Engineer: The target is the small ribosomal subunit protein bS20, from bacteria: MPNTRSAEKQLRKSLKRRLRNQAYRTRARNLMKRVLRLLEAGDVESARSLLPTAYAAIDKAEKVGVFHRNTAARYKSRLARRLAEAQKAARPAA

The starting binder is a nanobody: QVQLQESGGGLVQAGGSLRLSCAASGYTDGILTIGWYRQAPGKEREFVAAIFGDGFAFYADSVKGRFTISRDNAKNTVYLQMNSLKPEDTAVYYCAARLVDEPGKKYWGQGTQVTVSS

Co-folded model of the target and the binder:
């Protein structure tokens, strides 16, 4: 029979890894949601101020392997597109 | 219907500190953001800091590390702690709020003057 102590050690490692990965994913998702909520409210200025923090969280999740590179690029592209759309709704400068 | 009342402005020496308060009344629990803007003489109003209903705060680059926004949910009050003040921080500071269920609408306070002398 396998050693119960070895099985318990592997379970603890797997749980620790899952919790860490969930934290990175959750931070990135929450920041993206916050930026999108600001844009939906028409608050382009606040969204622009928050956007670099959201990009950093997406990049961190990619770097640690929680997001695939293509997924991270798609998320950043969506945020950039939504910001550009909201900026077009603003009055042009003279 | 949300009413916002700022307080805590005044005259302070460069390097000093002030704490602004924004008391909210008449609003629902559905705050999306509440925060601070400022307008110096001859300049356009600019964003300073805001806090989401869940407590997440964010700042303009010009005030990061010097200003801290916080919220006391029990009193429906938002605070802006301003440290290491510079003459460039001189402005009228306005509290502003947005509600989740009223997109496109922003509520403003009447403003409080902050003057930083050298």
């Amino acid at each position: 029979m396998p050693n119960t102590r070895s099985a318990e050690k592997q379970l603890r490692k797997s749980l620790k890894r899952r919790l860490r990965n969930q934290a990175y994913r959750t931070r990135a998702r929450n920041l993206m949601k916050r930026v999108l909520r600001l844009l939906e409210a028409g608050d382009v200025e606040s969204a622009r101020s928050l956007l670099p923090t959201a990009y950093a969280a997406i990049d961190k999740a990619e770097k640690v392997g929680v997001f695939h590179r293509n997924t991270a690029a798609r998320y950043k592209s969506r945020l950039a597109r939504r910001l550009a759309e909201a900026q077009k709704a603003a009055r042009p400068a003279a | 219907q949300v009413q916002l009342q700022e307080s805590g402005g005044g005259l302070v020496q460069a390097g000093g500190s002030l704490r602004l308060s924004c008391a909210a009344s008449g609003y629902t629990d559905g705050i999306l953001t509440i925060g601070w803007y400022r307008q110096a003489p001859g300049k356009e109003r600019e964003f300073v800091a805001a806090i989401f209903g869940d407590g997440f705060a964010f700042y303009a680059d010009s005030v990061k590390g010097r200003f801290t926004i916080s919220r006391d949910n029990a009193k429906n009050t938002v605070y802006l702690q301003m440290n290491s003040l510079k003459p460039e921080d001189t402005a009228v500071y306005y509290c502003a709020a947005r509600l989740v269920d009223e997109p496109g609408k922003k509520y403003w306070g009447q403003g409080t003057q902050v003057t930083v002398s050298s």

Where do they meet?

Analyst: On a helical stretch of the target running from Leu31 to Leu50, including a short loop at Gly42 and Asp43. Numbering is sequential along each chain, not an antibody scheme. The structures and binding outcomes here are all computed, not measured. Each mutant is compared with the best design so far, the incumbent.

Engineer: The binder's Asp54, in CDR2, forms a salt bridge with the target's Arg34. Say we engineer in Asp54Trp. Gain, loss, or no real change in binding?

Analyst: A large predicted loss. No reliable binding arrangement emerges, perhaps because the bulky indole cannot replace the charge pairing.

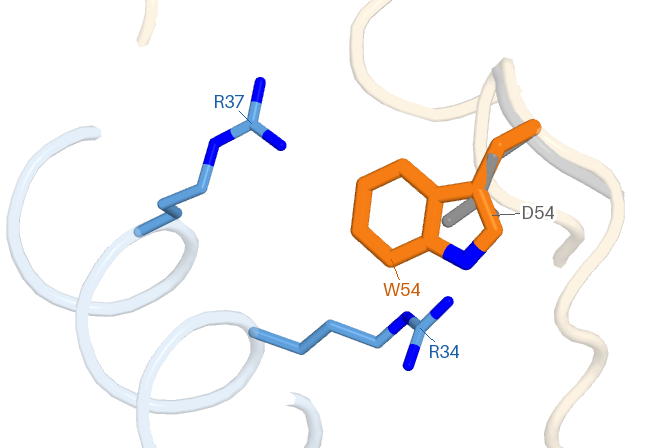
Asp54Trp overlaid on the incumbent's pose near Arg34 and Arg37, with the old side chain gray, the new one orange and target residues blue. In every panel, a dashed line is a polar contact in that particular model; the text follows the consensus of the predictions, so the two can differ.

Engineer: Gly30, in CDR1, has no consistent contact with the target. Is Gly30Ser stronger or weaker?

Analyst: Neither; the predictions are about equal. Serine finds no lasting partner either.

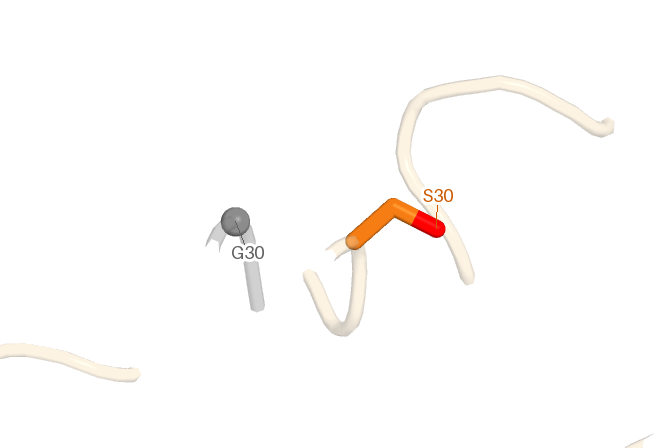
Gly30Ser, with no target residue close enough to draw.

Engineer: Phe52, in CDR2, rests against the target's Arg34, Leu38 and Leu50. Would Phe52Trp be worth keeping?

Analyst: Not especially; predicted binding barely changes. Tryptophan keeps Arg34 and Leu38 and trades Leu50 for Arg37, while the backbone hydrogen bond from the binder's Gly104 to the target's Ala41 disappears. A larger ring seems to fit without net benefit.

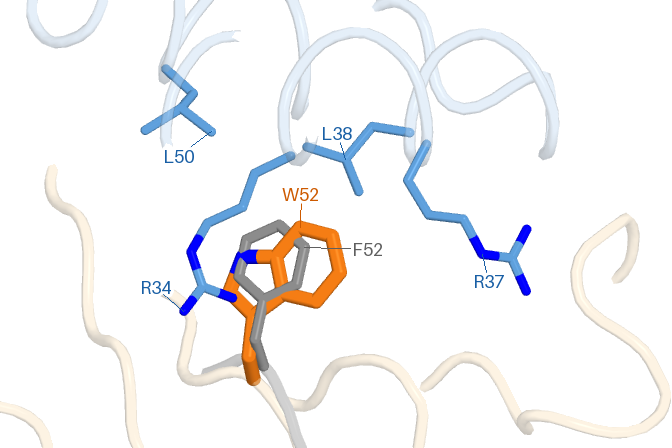
Phe52Trp with the target's Arg34, Arg37, Leu38 and Leu50.

Engineer: Back to Asp54 and its salt bridge to Arg34. What happens to affinity with Asp54Tyr?

Analyst: Predicted affinity falls sharply, and the complex becomes uncertain. Tyrosine can hydrogen-bond, but like tryptophan it is large and uncharged, and either property could be responsible.

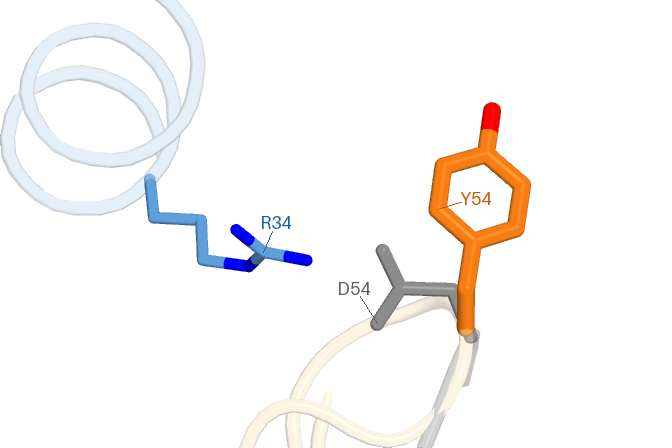
Asp54Tyr overlaid on the incumbent's pose beside the target's Arg34.

Engineer: Leu32, in CDR1, lies against the target's Arg37. Gain, loss, or no real change with Leu32Val?

Analyst: A predicted loss. Valine touches the target's Ala41 instead. Leucine's extra length probably lets it reach the hydrocarbon part of the arginine side chain.

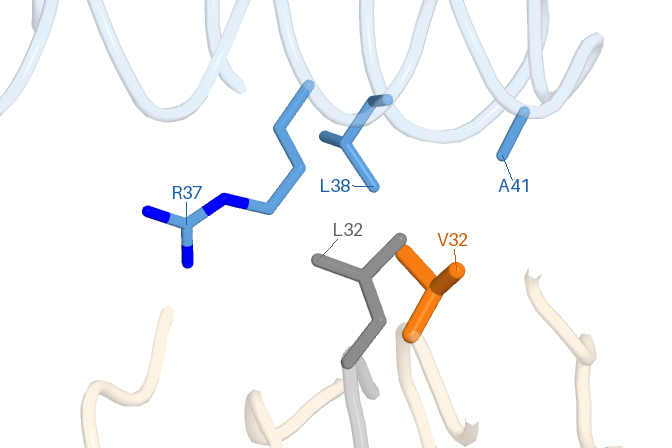
Leu32Val with the target's Arg37, Leu38 and Ala41.

Engineer: Phe58, in CDR2, covers the target's Ser46, Ser49 and Leu50. Stronger or weaker with Phe58Asn?

Analyst: Weaker, by prediction. Asparagine retains only Leu50, and the binder's Gly104 loses its backbone bond to Ala41. A small polar group likely covers this helix face less well than a flat ring.

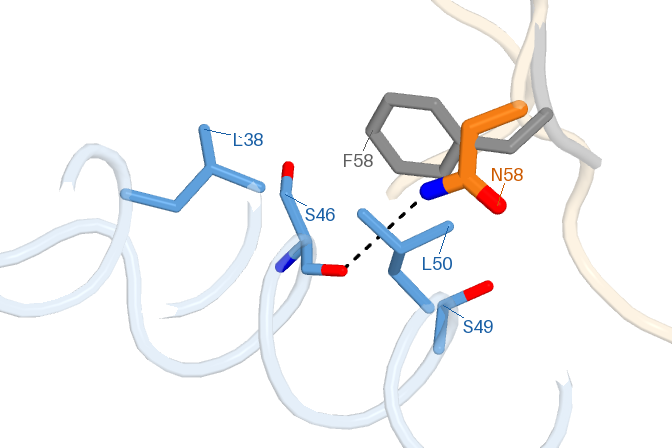
Phe58Asn with the target's Leu38, Ser46, Ser49 and Leu50.

Engineer: Phe56, also in CDR2, sits against the target's Leu31, Arg34 and Leu50. Would Phe56Glu be worth adopting?

Analyst: No, predicted binding declines steeply, leaving no trustworthy pose. Glutamate might in principle pair with Arg34, but the leucines make this a greasy patch, which probably needs broad nonpolar cover.

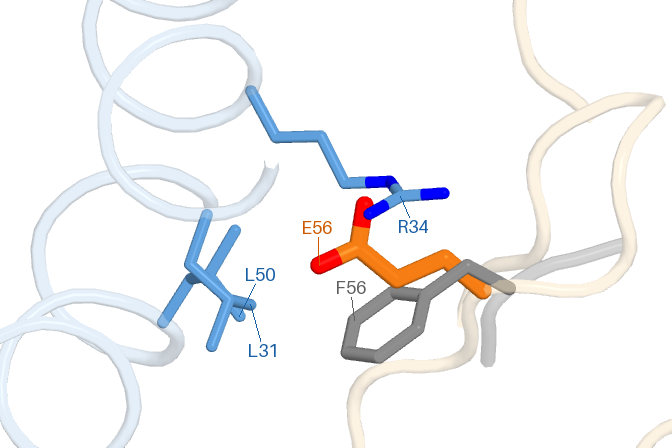
Phe56Glu overlaid on the incumbent's pose near the target's Leu31, Arg34 and Leu50.

Engineer: What happens to affinity if Phe58Pro replaces the ring over Ser46, Ser49 and Leu50?

Analyst: It is predicted to fall a long way, with no dependable placement of the binder. Proline gives up the aromatic surface as asparagine does, and may also distort the backbone, since it lacks an amide hydrogen and restricts rotation.

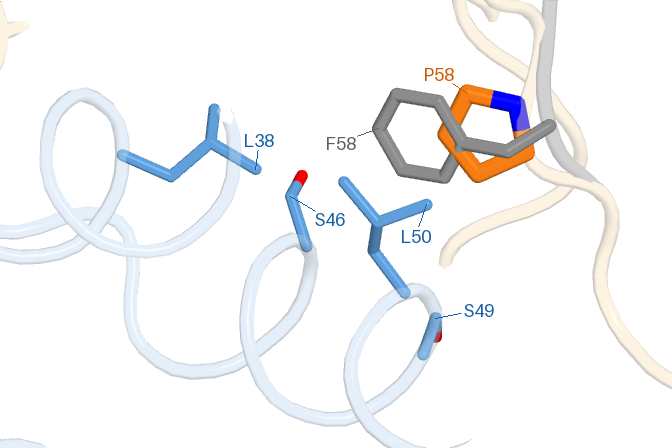
Phe58Pro overlaid on the incumbent's pose near the target's Leu38, Ser46, Ser49 and Leu50.

Engineer: Pro103, in CDR3, just grazes the target's Glu40. Say we introduce Pro103Leu. Gain, loss, or no real change?

Analyst: No real change is predicted. Leucine settles against the target's Ala41, as does the binder's Arg98, but this extra contact apparently adds little.

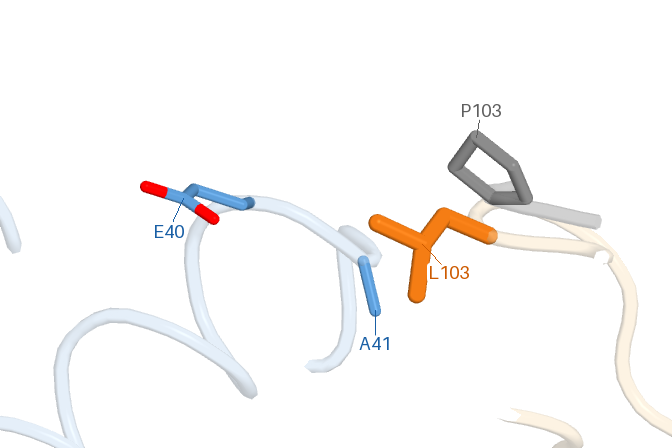
Pro103Leu with the target's Glu40 and Ala41.

Engineer: Phe56 again, against Leu31, Arg34 and Leu50. Is Phe56Ala stronger or weaker?

Analyst: Much weaker in the prediction, and the binding mode is unresolved. Alanine brings no charge, so losing the ring seems sufficient to do the damage, here and with glutamate.

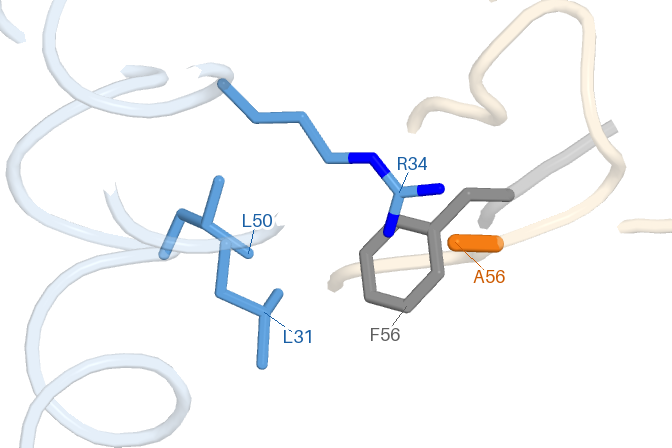
Phe56Ala with the target's Leu31, Arg34 and Leu50.

Engineer: Would Asp54Asn, at the salt bridge to Arg34, be worth keeping?

Analyst: No, predicted binding declines drastically, again without a credible complex. Asparagine is nearly aspartate's shape but neutral. Together with tryptophan and tyrosine, that points to the negative charge as what this position needs.

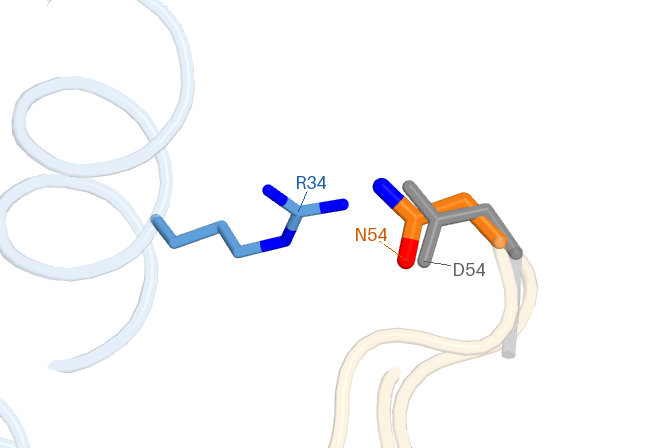
Asp54Asn overlaid on the incumbent's pose beside the target's Arg34.

Engineer: Asp101, in CDR3, makes no steady contact with the target. What does Asp101Gly do to affinity?

Analyst: Predicted affinity rises, and this mutant becomes the incumbent. Glycine has no lasting contact either, so the contacts don't explain it. The loop may benefit from added flexibility or from shedding a charge.

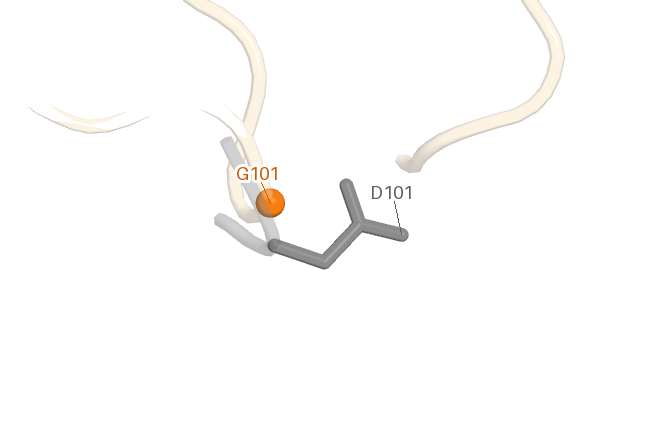
Asp101Gly, with no target residue within drawing range.

Engineer: With Gly101 in place, say we put in Leu32Arg, where leucine leans on the target's Arg37. Gain, loss, or no real change?

Analyst: A heavy predicted loss, with no convincing pose. One positive charge beside another probably repels. Taken with valine, this suggests the position wants both reach and nonpolar character.

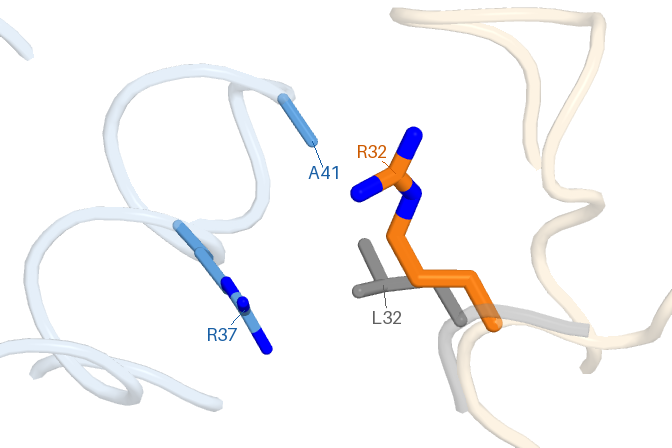
Leu32Arg with the target's Arg37 and Ala41.

Engineer: Arg98, in CDR3, hydrogen-bonds to the backbone of the target's Ala41 and lies against Asp43, forming a salt bridge. Stronger or weaker with Arg98Thr?

Analyst: Stronger, as predicted, so it joins Asp101Gly in the incumbent. Threonine touches Asp43 and hydrogen-bonds to it, while the binder's Lys106 takes over the salt bridge. The binder's Leu32 gains the target's Leu38, though framework Phe47 loses its packing and backbone hydrogen bond with the target's Glu45. The shorter side chain may let the surfaces settle together differently while Asp43 keeps a charged partner.

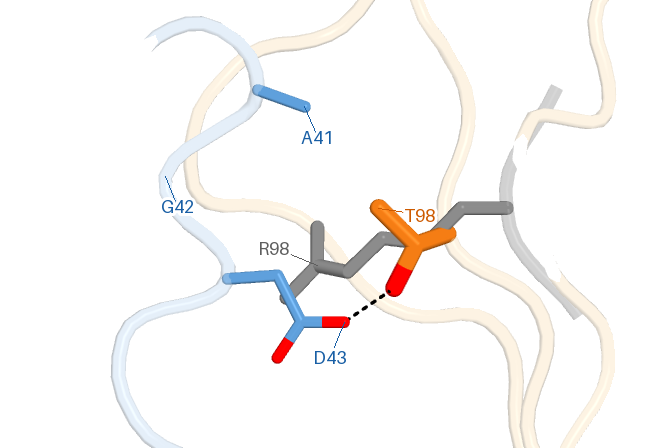
Arg98Thr with the target's Ala41, Gly42 and Asp43.

Engineer: In this incumbent, Phe52 contacts Arg34 and Leu38. Would Phe52Tyr be worth adopting?

Analyst: Not especially; computed binding hardly moves. Tyrosine keeps both contacts and adds a hydrogen bond to the backbone of Arg34. That bond may only repay the cost of taking the hydroxyl out of water.

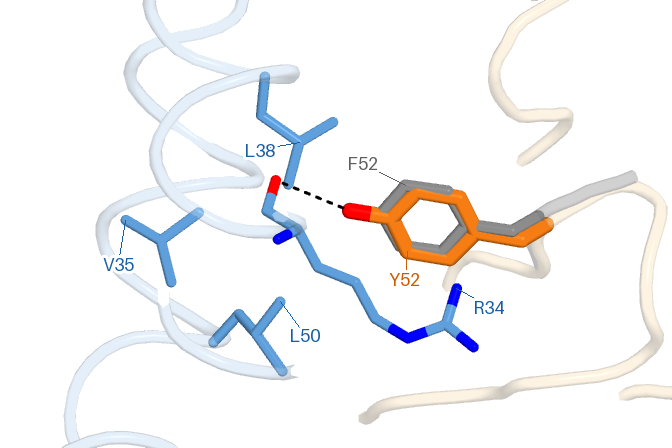
Phe52Tyr with the target's Arg34, Val35, Leu38 and Leu50.

Engineer: And what happens to affinity when Phe52Asn replaces that ring against Arg34 and Leu38?

Analyst: Predicted affinity falls severely, and the binder has no well-defined position. With tryptophan and tyrosine both tolerated, the likely requirement is a large aromatic surface.

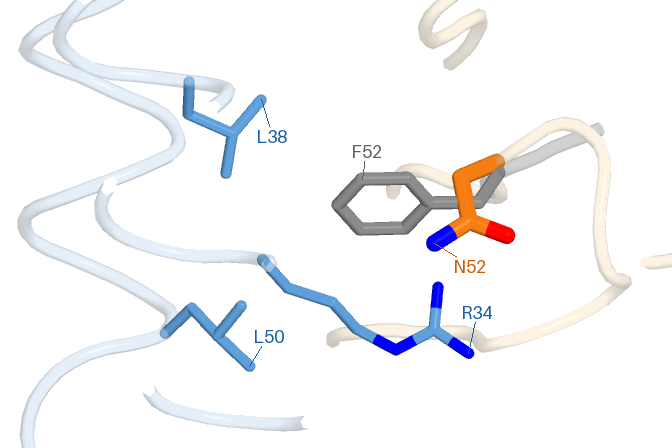
Phe52Asn overlaid on the incumbent's pose near the target's Arg34, Leu38 and Leu50.

Engineer: Pro103 now brushes the target's Glu40 and Ala41. Gain, loss, or no real change with Pro103Trp?

Analyst: No real change in the prediction. Tryptophan spreads over the target's Ala41 and Gly42 and reaches its Ala89 and Ala90. As with leucine, more contact brings no clear reward, perhaps because this is the exposed rim of the site.

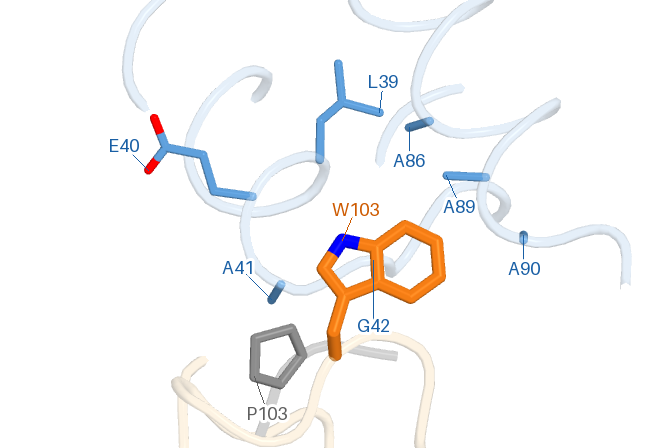
Pro103Trp with target residues including Glu40, Ala41, Gly42, Ala89 and Ala90.

Engineer: Is Phe52Glu stronger or weaker than the ring resting on Arg34 and Leu38?

Analyst: Far weaker, by prediction. Glutamate does form a salt bridge with Arg34. The binder's Leu32 also picks up Ala41, and its Thr33 hydrogen-bonds to Asp43. But the ring's packing on Arg34 and Leu38 is gone, and the new interactions apparently cannot compensate.

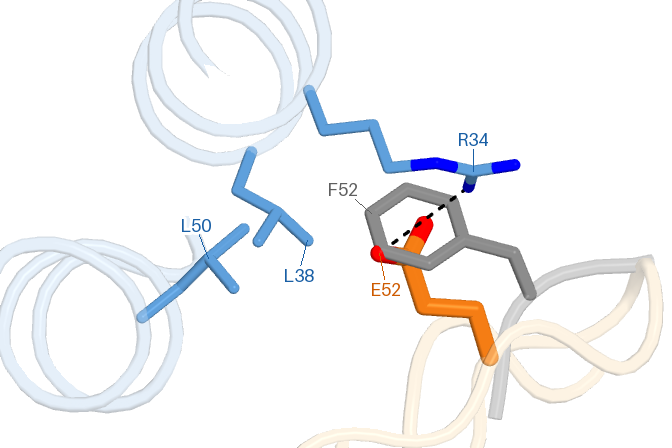
Phe52Glu with the target's Arg34, Leu38 and Leu50.

Engineer: Leu99, in CDR3, only skims the target's Ala41. Would Leu99Ile be worth keeping?

Analyst: Not especially; expected binding stays about level. Isoleucine is just as marginal to Ala41, so moving the branch point probably changes little at the interface.

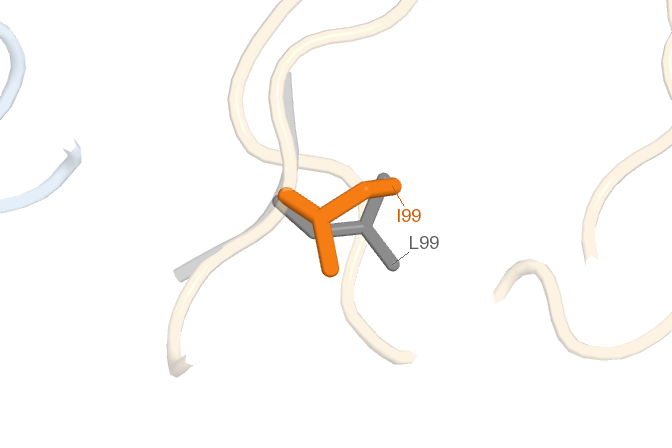
Leu99Ile, with no target residue near enough to show.

Engineer: Which design comes out best overall?

Analyst: The one carrying Asp101Gly + Arg98Thr. It is predicted to bind far better than the starting nanobody, with a confidently modelled interface: QVQLQESGGGLVQAGGSLRLSCAASGYTDGILTIGWYRQAPGKEREFVAAIFGDGFAFYADSVKGRFTISRDNAKNTVYLQMNSLKPEDTAVYYCAATLVGEPGKKYWGQGTQVTVSS

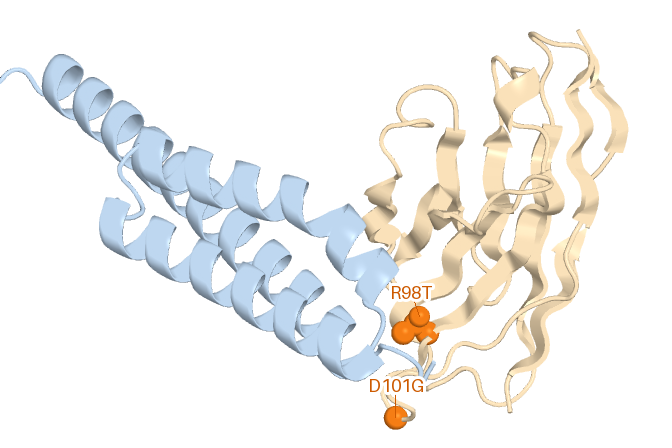
The final complex, with the target pale blue, the binder pale orange and the side chains changed from the start as orange spheres.

Engineer: So what does this target want from a binder?

Analyst: The predictions favor an aromatic cluster in CDR2: Phe52 against the target's Arg34 and Leu38, Phe56 against Leu31, Arg34 and Leu50, and Phe58 against Ser46 and Leu50. Position 52 also accepts tyrosine or tryptophan. Beside the cluster, they favor the negative charge of Asp54 paired with Arg34, and in CDR1 a nonpolar side chain with the reach of Leu32 against Arg37 and Leu38.

At the target's loop, they favor a small polar Thr98 bonded to Asp43, with the binder's Lys106 supplying the opposite charge and Gly104 bonding backbone to backbone with Ala41. Glycine is preferred to aspartate at 101, for reasons that remain unclear. The framework adds Tyr37 against the target's Glu45 and Phe47 against Ser46 and Ser49, though no mutation tests either.

The changes to avoid, on these predictions, are neutralizing Asp54, replacing the CDR2 rings with small or charged residues or proline, and shortening Leu32 or making it positive. The substitutions tried at 30, 99 and 103 make little difference, and an added contact does not by itself mean better predicted binding.